The site on this phage tail assembly protein from Anaerotruncus posed a problem of mixed chemistry. Its helices presented a tyrosine and aliphatic side chains among lysines, acids and amides, so a binder had to cover nonpolar surface without stranding the polar groups beside it.

Target sequence: MNEDNLMASPAIGEFGDDPEGLDVPGEEISDENVLKLQIPLKANGQEYDKLCYDFESLTAKDLHEVSKYLKQVGSTVMIPAFDYDYQLCLFHKAVKKKMPKIALSDILRMSGSDANLATGLARAFLLNTDPGQRELGDLLESDE

Starting nanobody (VHH): EVQLVESGGGLVQAGGSLRLSCVASGIDVDRYVLAWYRQPPGNERDWVATIFLDKINYADSVKGRFTVSRDNAKNTLYLQMNSLEPEDTATYYCWDLLDSIWGQGTLVTVSS

Structure prediction before any mutation:
């Protein structure tokens, strides 16, 4: 059971999933920006043993879409970095950057242990780019 | 390619009913977060309802009068509108919420 079903990269061309029309890099995908699933995920008529993601390519529009959805379903998000639903939706957004056919419903069918890993990745991204995280780091440096 | 095509709009008298359809391609209506929005003449778009999996959320202004459903075999989302009021006059849009993709809309006019 290998990465045979892992899409090495999104389809290129007329679909608009890759706005620059980039060629697939062609090289194997390393563990970098990959979540190896402990329980394979069935979606799109196949099984995935990995999910590729890209948090760095997320835009303000992506984050806004997550917030809009959560508001409409009645979720109250106090601090995004510590909100499970926000973390999971953000992980989904990051996966969709690399694997556009993976829907939120597919993400919700991950095992609990894989979901904990996935939300941890989103939380780490949010904390690393969160002004509070930067302020904490600055404070520690200034106490020298 | 993702496309959403709305249909079923028209002229209806107050108190009447109308069913809108949204045929999707490029996505599955049972796997994506889909929404109905409407744009009254001269106004901004208003949220109507959102459906995801077995959960449906409605704006307060339509709750009890409008019902969202879908037919997965036809890959179609429906909006059943009952007890229509002139204030429901708008262009109605089907919307793939998390991807910000929406159709061309279908006009509903409710006459008094």
């Amino acid at each position: 059971m290998n990465e045979d079903n892992l899409m090495a990269s999104p389809a290129i061309g007329e679909f608009g999933d890759d706005p620059e029309g980039l060629d697939v890099p062609g090289e194997e995908i390393s563990d970098e920006n990959v979540l190896k699933l402990q329980i394979p995920l069935k979606a799109n008529g196949q099984e995935y043993d990995k999910l590729c993601y890209d948090f760095e390519s997320l835009t303000a529009k992506d984050l806004h879409e997550v917030s809009k959805y959560l508001k409409q379903v009645g979720s109250t998000v106090m601090i995004p970095a510590f909100d499970y639903d926000y973390q999971l939706c953000l992980f989904h957004k990051a996966v969709k950057k690399k694997m556009p056919k993976i829907a939120l419903s597919d993400i919700l069918r991950m095992s609990g242990s894989d979901a904990n890993l996935a939300t941890g990745l989103a939380r780490a991204f949010l904390l690393n780019t969160d002004p509070g995280q930067r302020e904490l780091g600055d404070l520690l440096e200034s106490d020298e | 390619e993702v496309q959403l095509v709305e249909s079923g709009g028209g002229l209806v008298q107050a108190g009447g009913s109308l069913r809108l359809s949204c045929v999707a391609s490029g996505i599955d209506v049972d796997r994506y977060v889909l929404a109905w929005y409407r744009q009254p003449p001269g106004n901004e778009r208003d949220w109507v309802a959102t459906i995801f999996l077995d959960k449906i959320n409605y704006a307060d202004s339509v709750k009890g009068r409008f019902t969202v459903s879908r037919d997965n075999a036809k890959n179609t989302l429906y909006l059943q509108m009952n007890s229509l009021e002139p204030e429901d006059t708008a262009t109605y849009y089907c919307w793939d919420l998390l991807d910000s993709i929406w159709g061309q809309g279908t006009l509903v006019t409710v006459s008094s």

All structures, and the direction of every change in binding, were computed predictions that no measurement confirmed. Numbering runs sequentially along each chain, not by an antibody scheme.

In the starting model, binder Phe52 lay against target Leu104, Ser105 and Leu108, while binder Val33, Leu97 and Leu98 gathered around target Tyr69. Binder Tyr37, Trp47 and Thr50 hydrogen-bonded to target Gln72, and binder Arg31 and Asp99 supplied salt bridges. Each design was made from, and compared with, the best so far, called the reference.

## Design 1

L97Y, in CDR3, ranked far worse than the starting reference. Leu97 had rested on target Lys68 and Tyr69, but the tyrosine variant could not be placed reliably on the target. The larger ring may have lacked room in this setting.

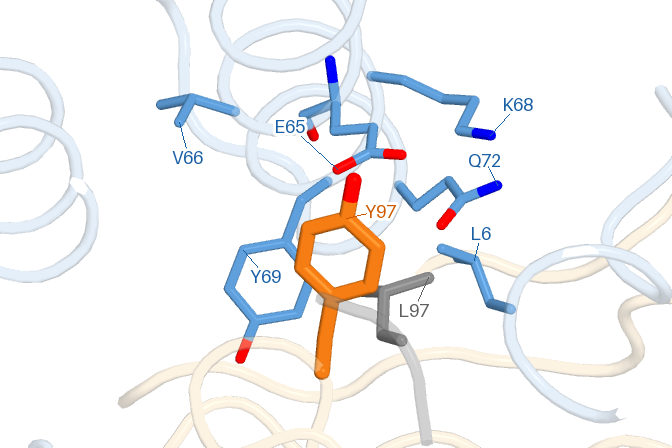
L97Y near target Glu65, Lys68 and Tyr69, with the old side chain gray, the new one orange and target residues blue. Each close-up shows one of several predicted models, with close polar atoms joined by dashes; a bond that most other predictions lack is treated as absent in the text.

## Design 2

L53K + D99Y was predicted to destabilize the complex severely. Leu53 in CDR2 had only grazed target Ser105 and Leu108, whereas Asp99 in CDR3 had paired with target Lys96. No dependable pose emerged. Losing that salt bridge was a plausible cause, though the edits were not separated.

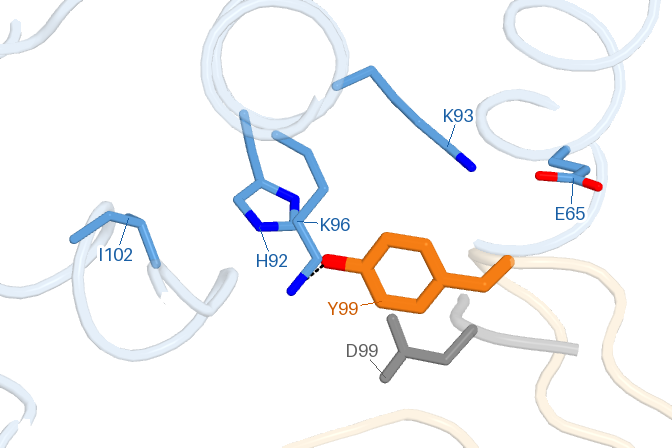
D99Y beside target His92, Lys93 and Lys96.

## Design 3

By the model, F52L + L98Y was much less likely to bind. It shrank Phe52 in CDR2 and enlarged Leu98 in CDR3, both of which had touched target Leu104. The new contacts were uncertain, and either change could have spoiled the fit.

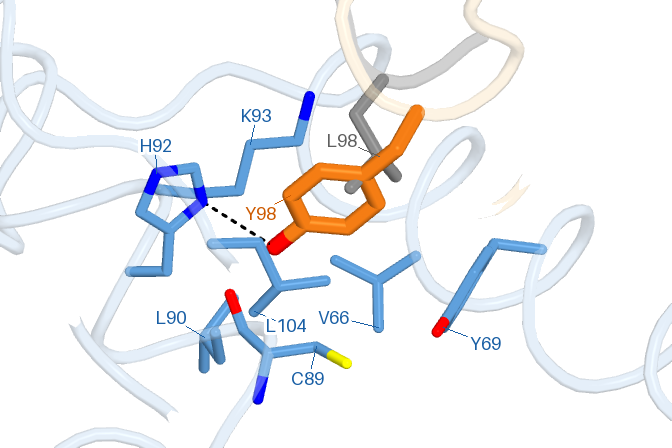
L98Y among target Tyr69, His92, Lys93 and Leu104.

## Design 4

F52W was expected to hurt badly. Tryptophan kept the position aromatic, yet gave no trustworthy pose. The target patch of Leu104, Ser105 and Leu108 probably suited the outline of a phenyl ring better than a broader indole.

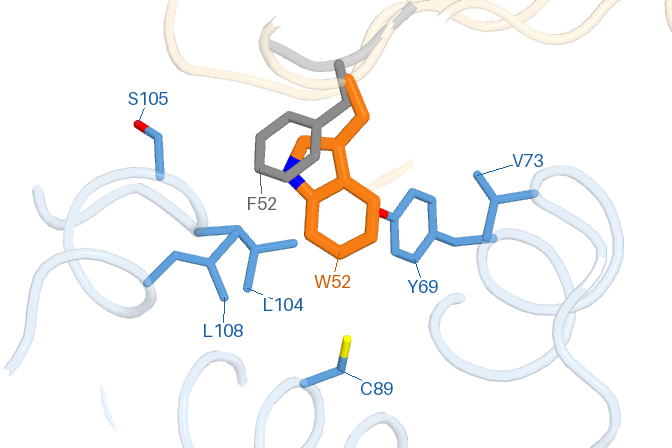
F52W laid onto the reference pose, near target Leu104, Ser105 and Leu108.

## Design 5

V33R, in CDR1, ranked far below the reference. Valine had made a compact nonpolar contact with target Tyr69. The arginine variant had no settled placement, perhaps because a long, charged side chain was hard to bury there.

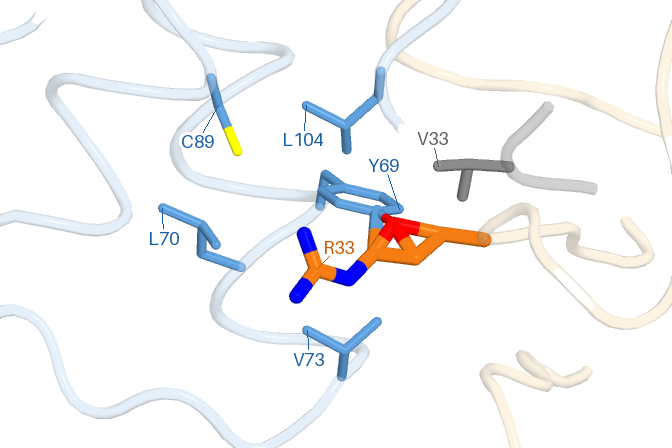
V33R near target Tyr69, Val73 and Leu104.

## Design 6

F52S made binding much less likely in the model and left the pose unresolved. A small hydroxyl side chain presumably could not cover target Leu104 and Leu108 as the ring had. Together with F52W, this suggested a need for both nonpolar surface and a particular size.

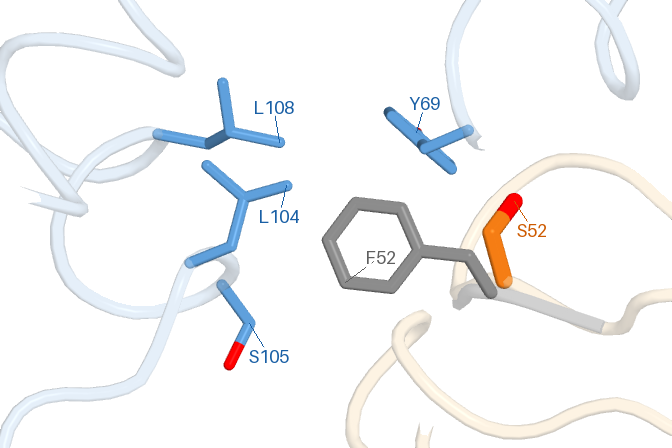
F52S overlaid on the reference pose, with target Leu104, Ser105 and Leu108.

## Design 7

A large destabilization was predicted for R31H + T50D. Arg31 in CDR1 had formed a salt bridge with target Asp106 and hydrogen bonds to target Asn44 and the Lys101 backbone. Histidine is shorter and mostly neutral, while aspartate in CDR2 removed the hydroxyl of Thr50, a partner of target Gln72. No reliable pose remained, and neither edit could be singled out.

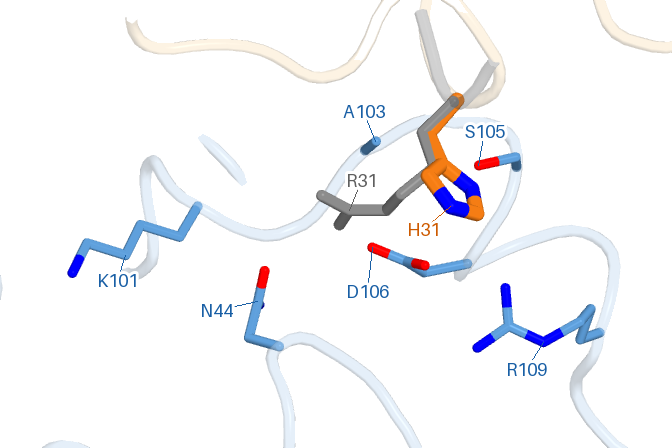
R31H laid onto the reference pose, near target Asn44, Lys101 and Asp106.

## Design 8

Y32Q, in CDR1, ranked much worse, with no credible placement. Tyr32 had leaned on target Ala103, a modest contact that did not by itself explain so large an effect.

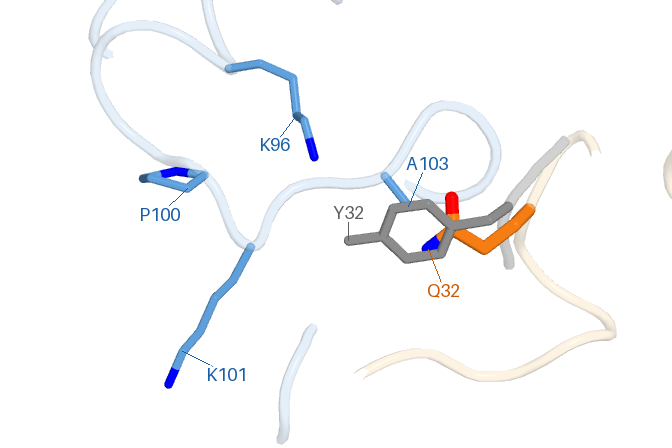
Y32Q beside target Pro100, Lys101 and Ala103.

## Design 9

R31L + L97R was expected to hurt greatly, and its pose was indeterminate. Leucine could not reproduce the salt bridge to target Asp106, and arginine brought positive charge to a position that had touched target Lys68. Either might have been costly.

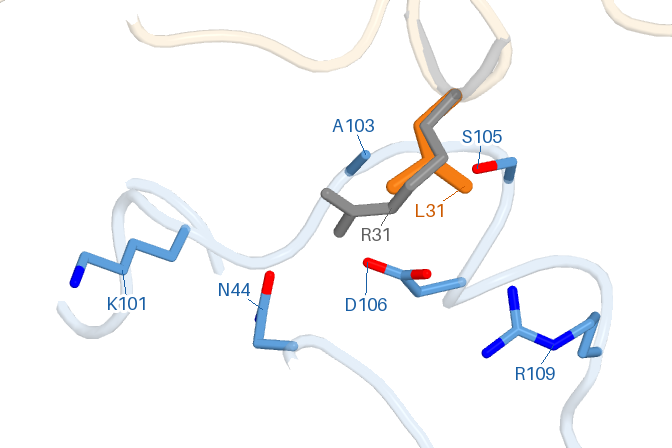
R31L overlaid on the reference pose, with target Asn44, Ser105 and Asp106.

## Design 10

L98Y alone ranked far worse. Leu98 had fitted against target Glu65, Tyr69 and Leu104, with a backbone hydrogen bond to target Lys93. Tyrosine yielded no convincing pose, possibly through crowding. This edit could have accounted for Design 3, leaving the effect of F52L unknown.

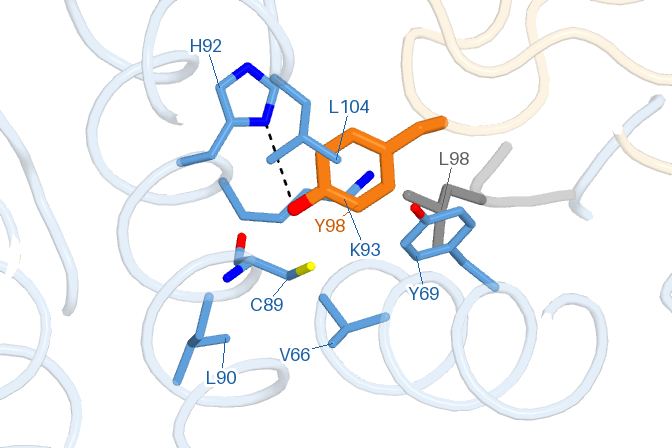
L98Y among target Tyr69, Cys89, His92 and Leu104.

## Design 11

L53E + L98D was predicted to stabilize the complex and became the reference. In place of leucine's contacts, Asp98 lay against target His92 and hydrogen-bonded to the backbone of target Leu104. Glu53 merely brushed target Ser105.

Elsewhere, binder Thr50 gained contact with target Tyr69, and binder Trp95 and Leu97 with target Glu65. Leu97 left target Lys68, and binder Arg31 lost its bond to the target Lys101 backbone. A short carboxylate is well suited to a backbone amide, so Asp98 seemed the likelier contributor, but neither edit was tested alone.

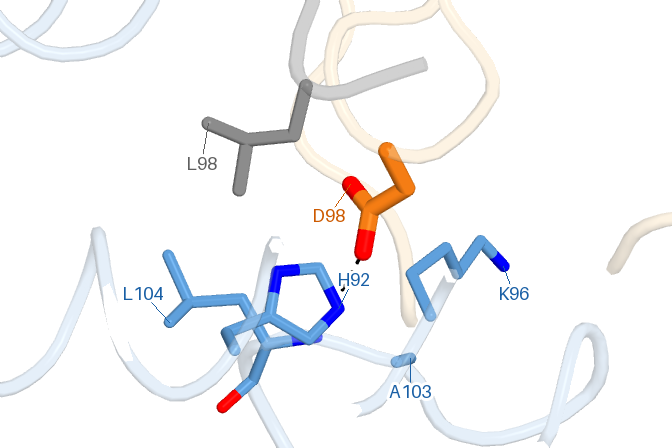
L98D near target His92, Lys96 and Leu104, with the old binder laid onto the new pose.

## Design 12

R31L + E53L was far less likely to bind than the new reference, by the model, and could not be positioned with confidence. Position 53 simply regained its original leucine at the rim, whereas losing Arg31 removed the partner of target Asn44 and Asp106. Every design replacing Arg31 had fared poorly, although always with a second edit.

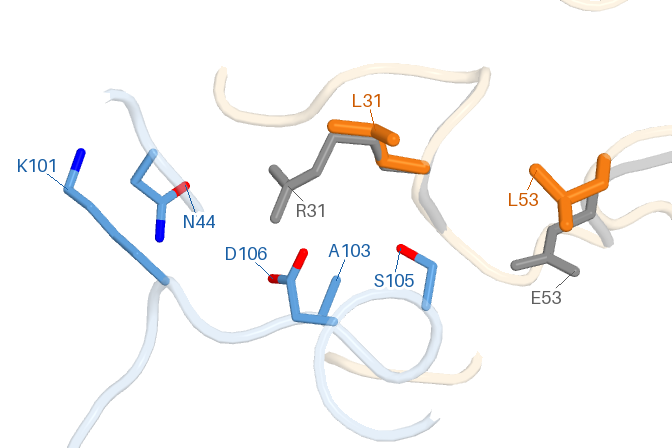
R31L + E53L laid onto the reference pose, with target Asn44, Ser105 and Asp106.

## Design 13

L97Y, now alongside Glu53 and Asp98, was expected to help and was carried into the reference. Leu97 had touched target Glu65 and Tyr69 and made a backbone hydrogen bond to target Lys93. Tyr97 lacked that bond but packed against each of these residues.

The same edit had ranked far worse in Design 1, so its effect depended on the background. Replacing the neighboring Leu98 with aspartate may have freed space for the ring.

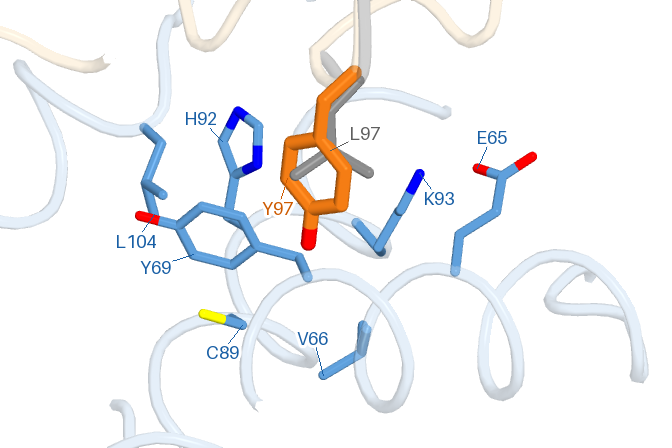
L97Y among target Glu65, Tyr69, His92 and Lys93.

## Design 14

V33F was predicted to destabilize the complex strongly. Phe33 still met target Tyr69, and binder Asp98 gained a hydrogen bond to target His92. However, binder Trp47 and Thr50 lost their bonds to target Gln72, and Thr50 also left Tyr69. As with arginine, excess bulk was the probable cause, here apparently displacing nearby polar contacts.

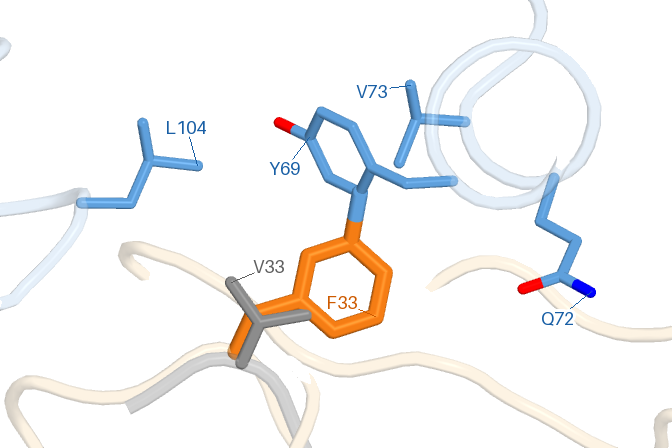
V33F beside target Tyr69, Gln72 and Val73.

## Design 15

N57W + Y97S ranked worse and was not kept. Trp57 in CDR2 touched target Gln72 and Val73, as asparagine had. Ser97 recovered the backbone hydrogen bond to target Lys93 but gave up the ring's packing, while binder Val33 gained contact with target Leu104. The lost packing was a reasonable explanation, though tryptophan could have contributed.

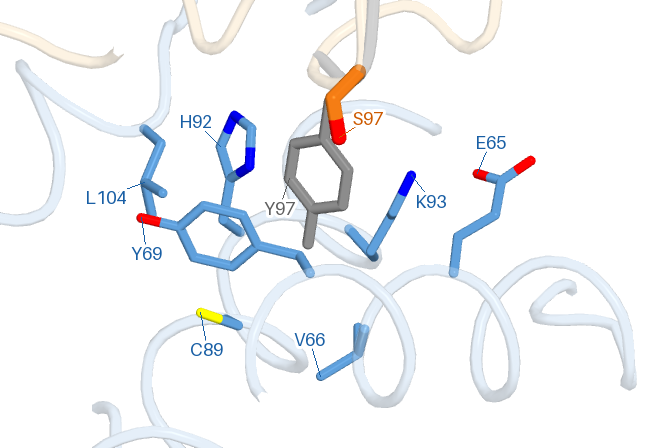
Y97S near target Glu65, Tyr69 and Lys93.

## The final reference

Design 13, carrying L53E + L97Y + L98D, was the best overall. It ranked far better than the start, and its interface was predicted with confidence.

Final sequence: EVQLVESGGGLVQAGGSLRLSCVASGIDVDRYVLAWYRQPPGNERDWVATIFEDKINYADSVKGRFTVSRDNAKNTLYLQMNSLEPEDTATYYCWDYDDSIWGQGTLVTVSS

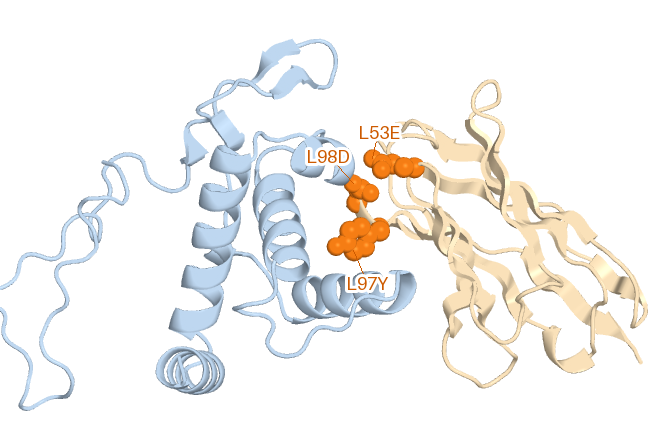
The whole final complex, with the target pale blue, the binder pale orange and side chains that differ from the start as orange spheres.

## What the target wants

The predictions favored a closely fitted nonpolar center on the binder: Phe52 against target Leu104 and Leu108, a small Val33 against target Tyr69, and Tyr97 across target Glu65, Tyr69 and Lys93. That tyrosine was favored only once Glu53 and Asp98 were present, with the short acid at 98 reaching the target's Leu104 backbone.

Around this center, they favored keeping binder Tyr32 on target Ala103 and preserving the hydrogen bonds from binder Tyr37, Trp47 and Thr50 to target Gln72. The salt bridges from binder Arg31 to target Asp106 and from binder Asp99 to target Lys96 also appeared worth keeping, on the evidence of paired edits only.

The binder changes to avoid, by the model, were large side chains at 33, tryptophan or serine at 52, glutamine at 32, and tyrosine at 97 or 98 in the otherwise unchanged starting sequence.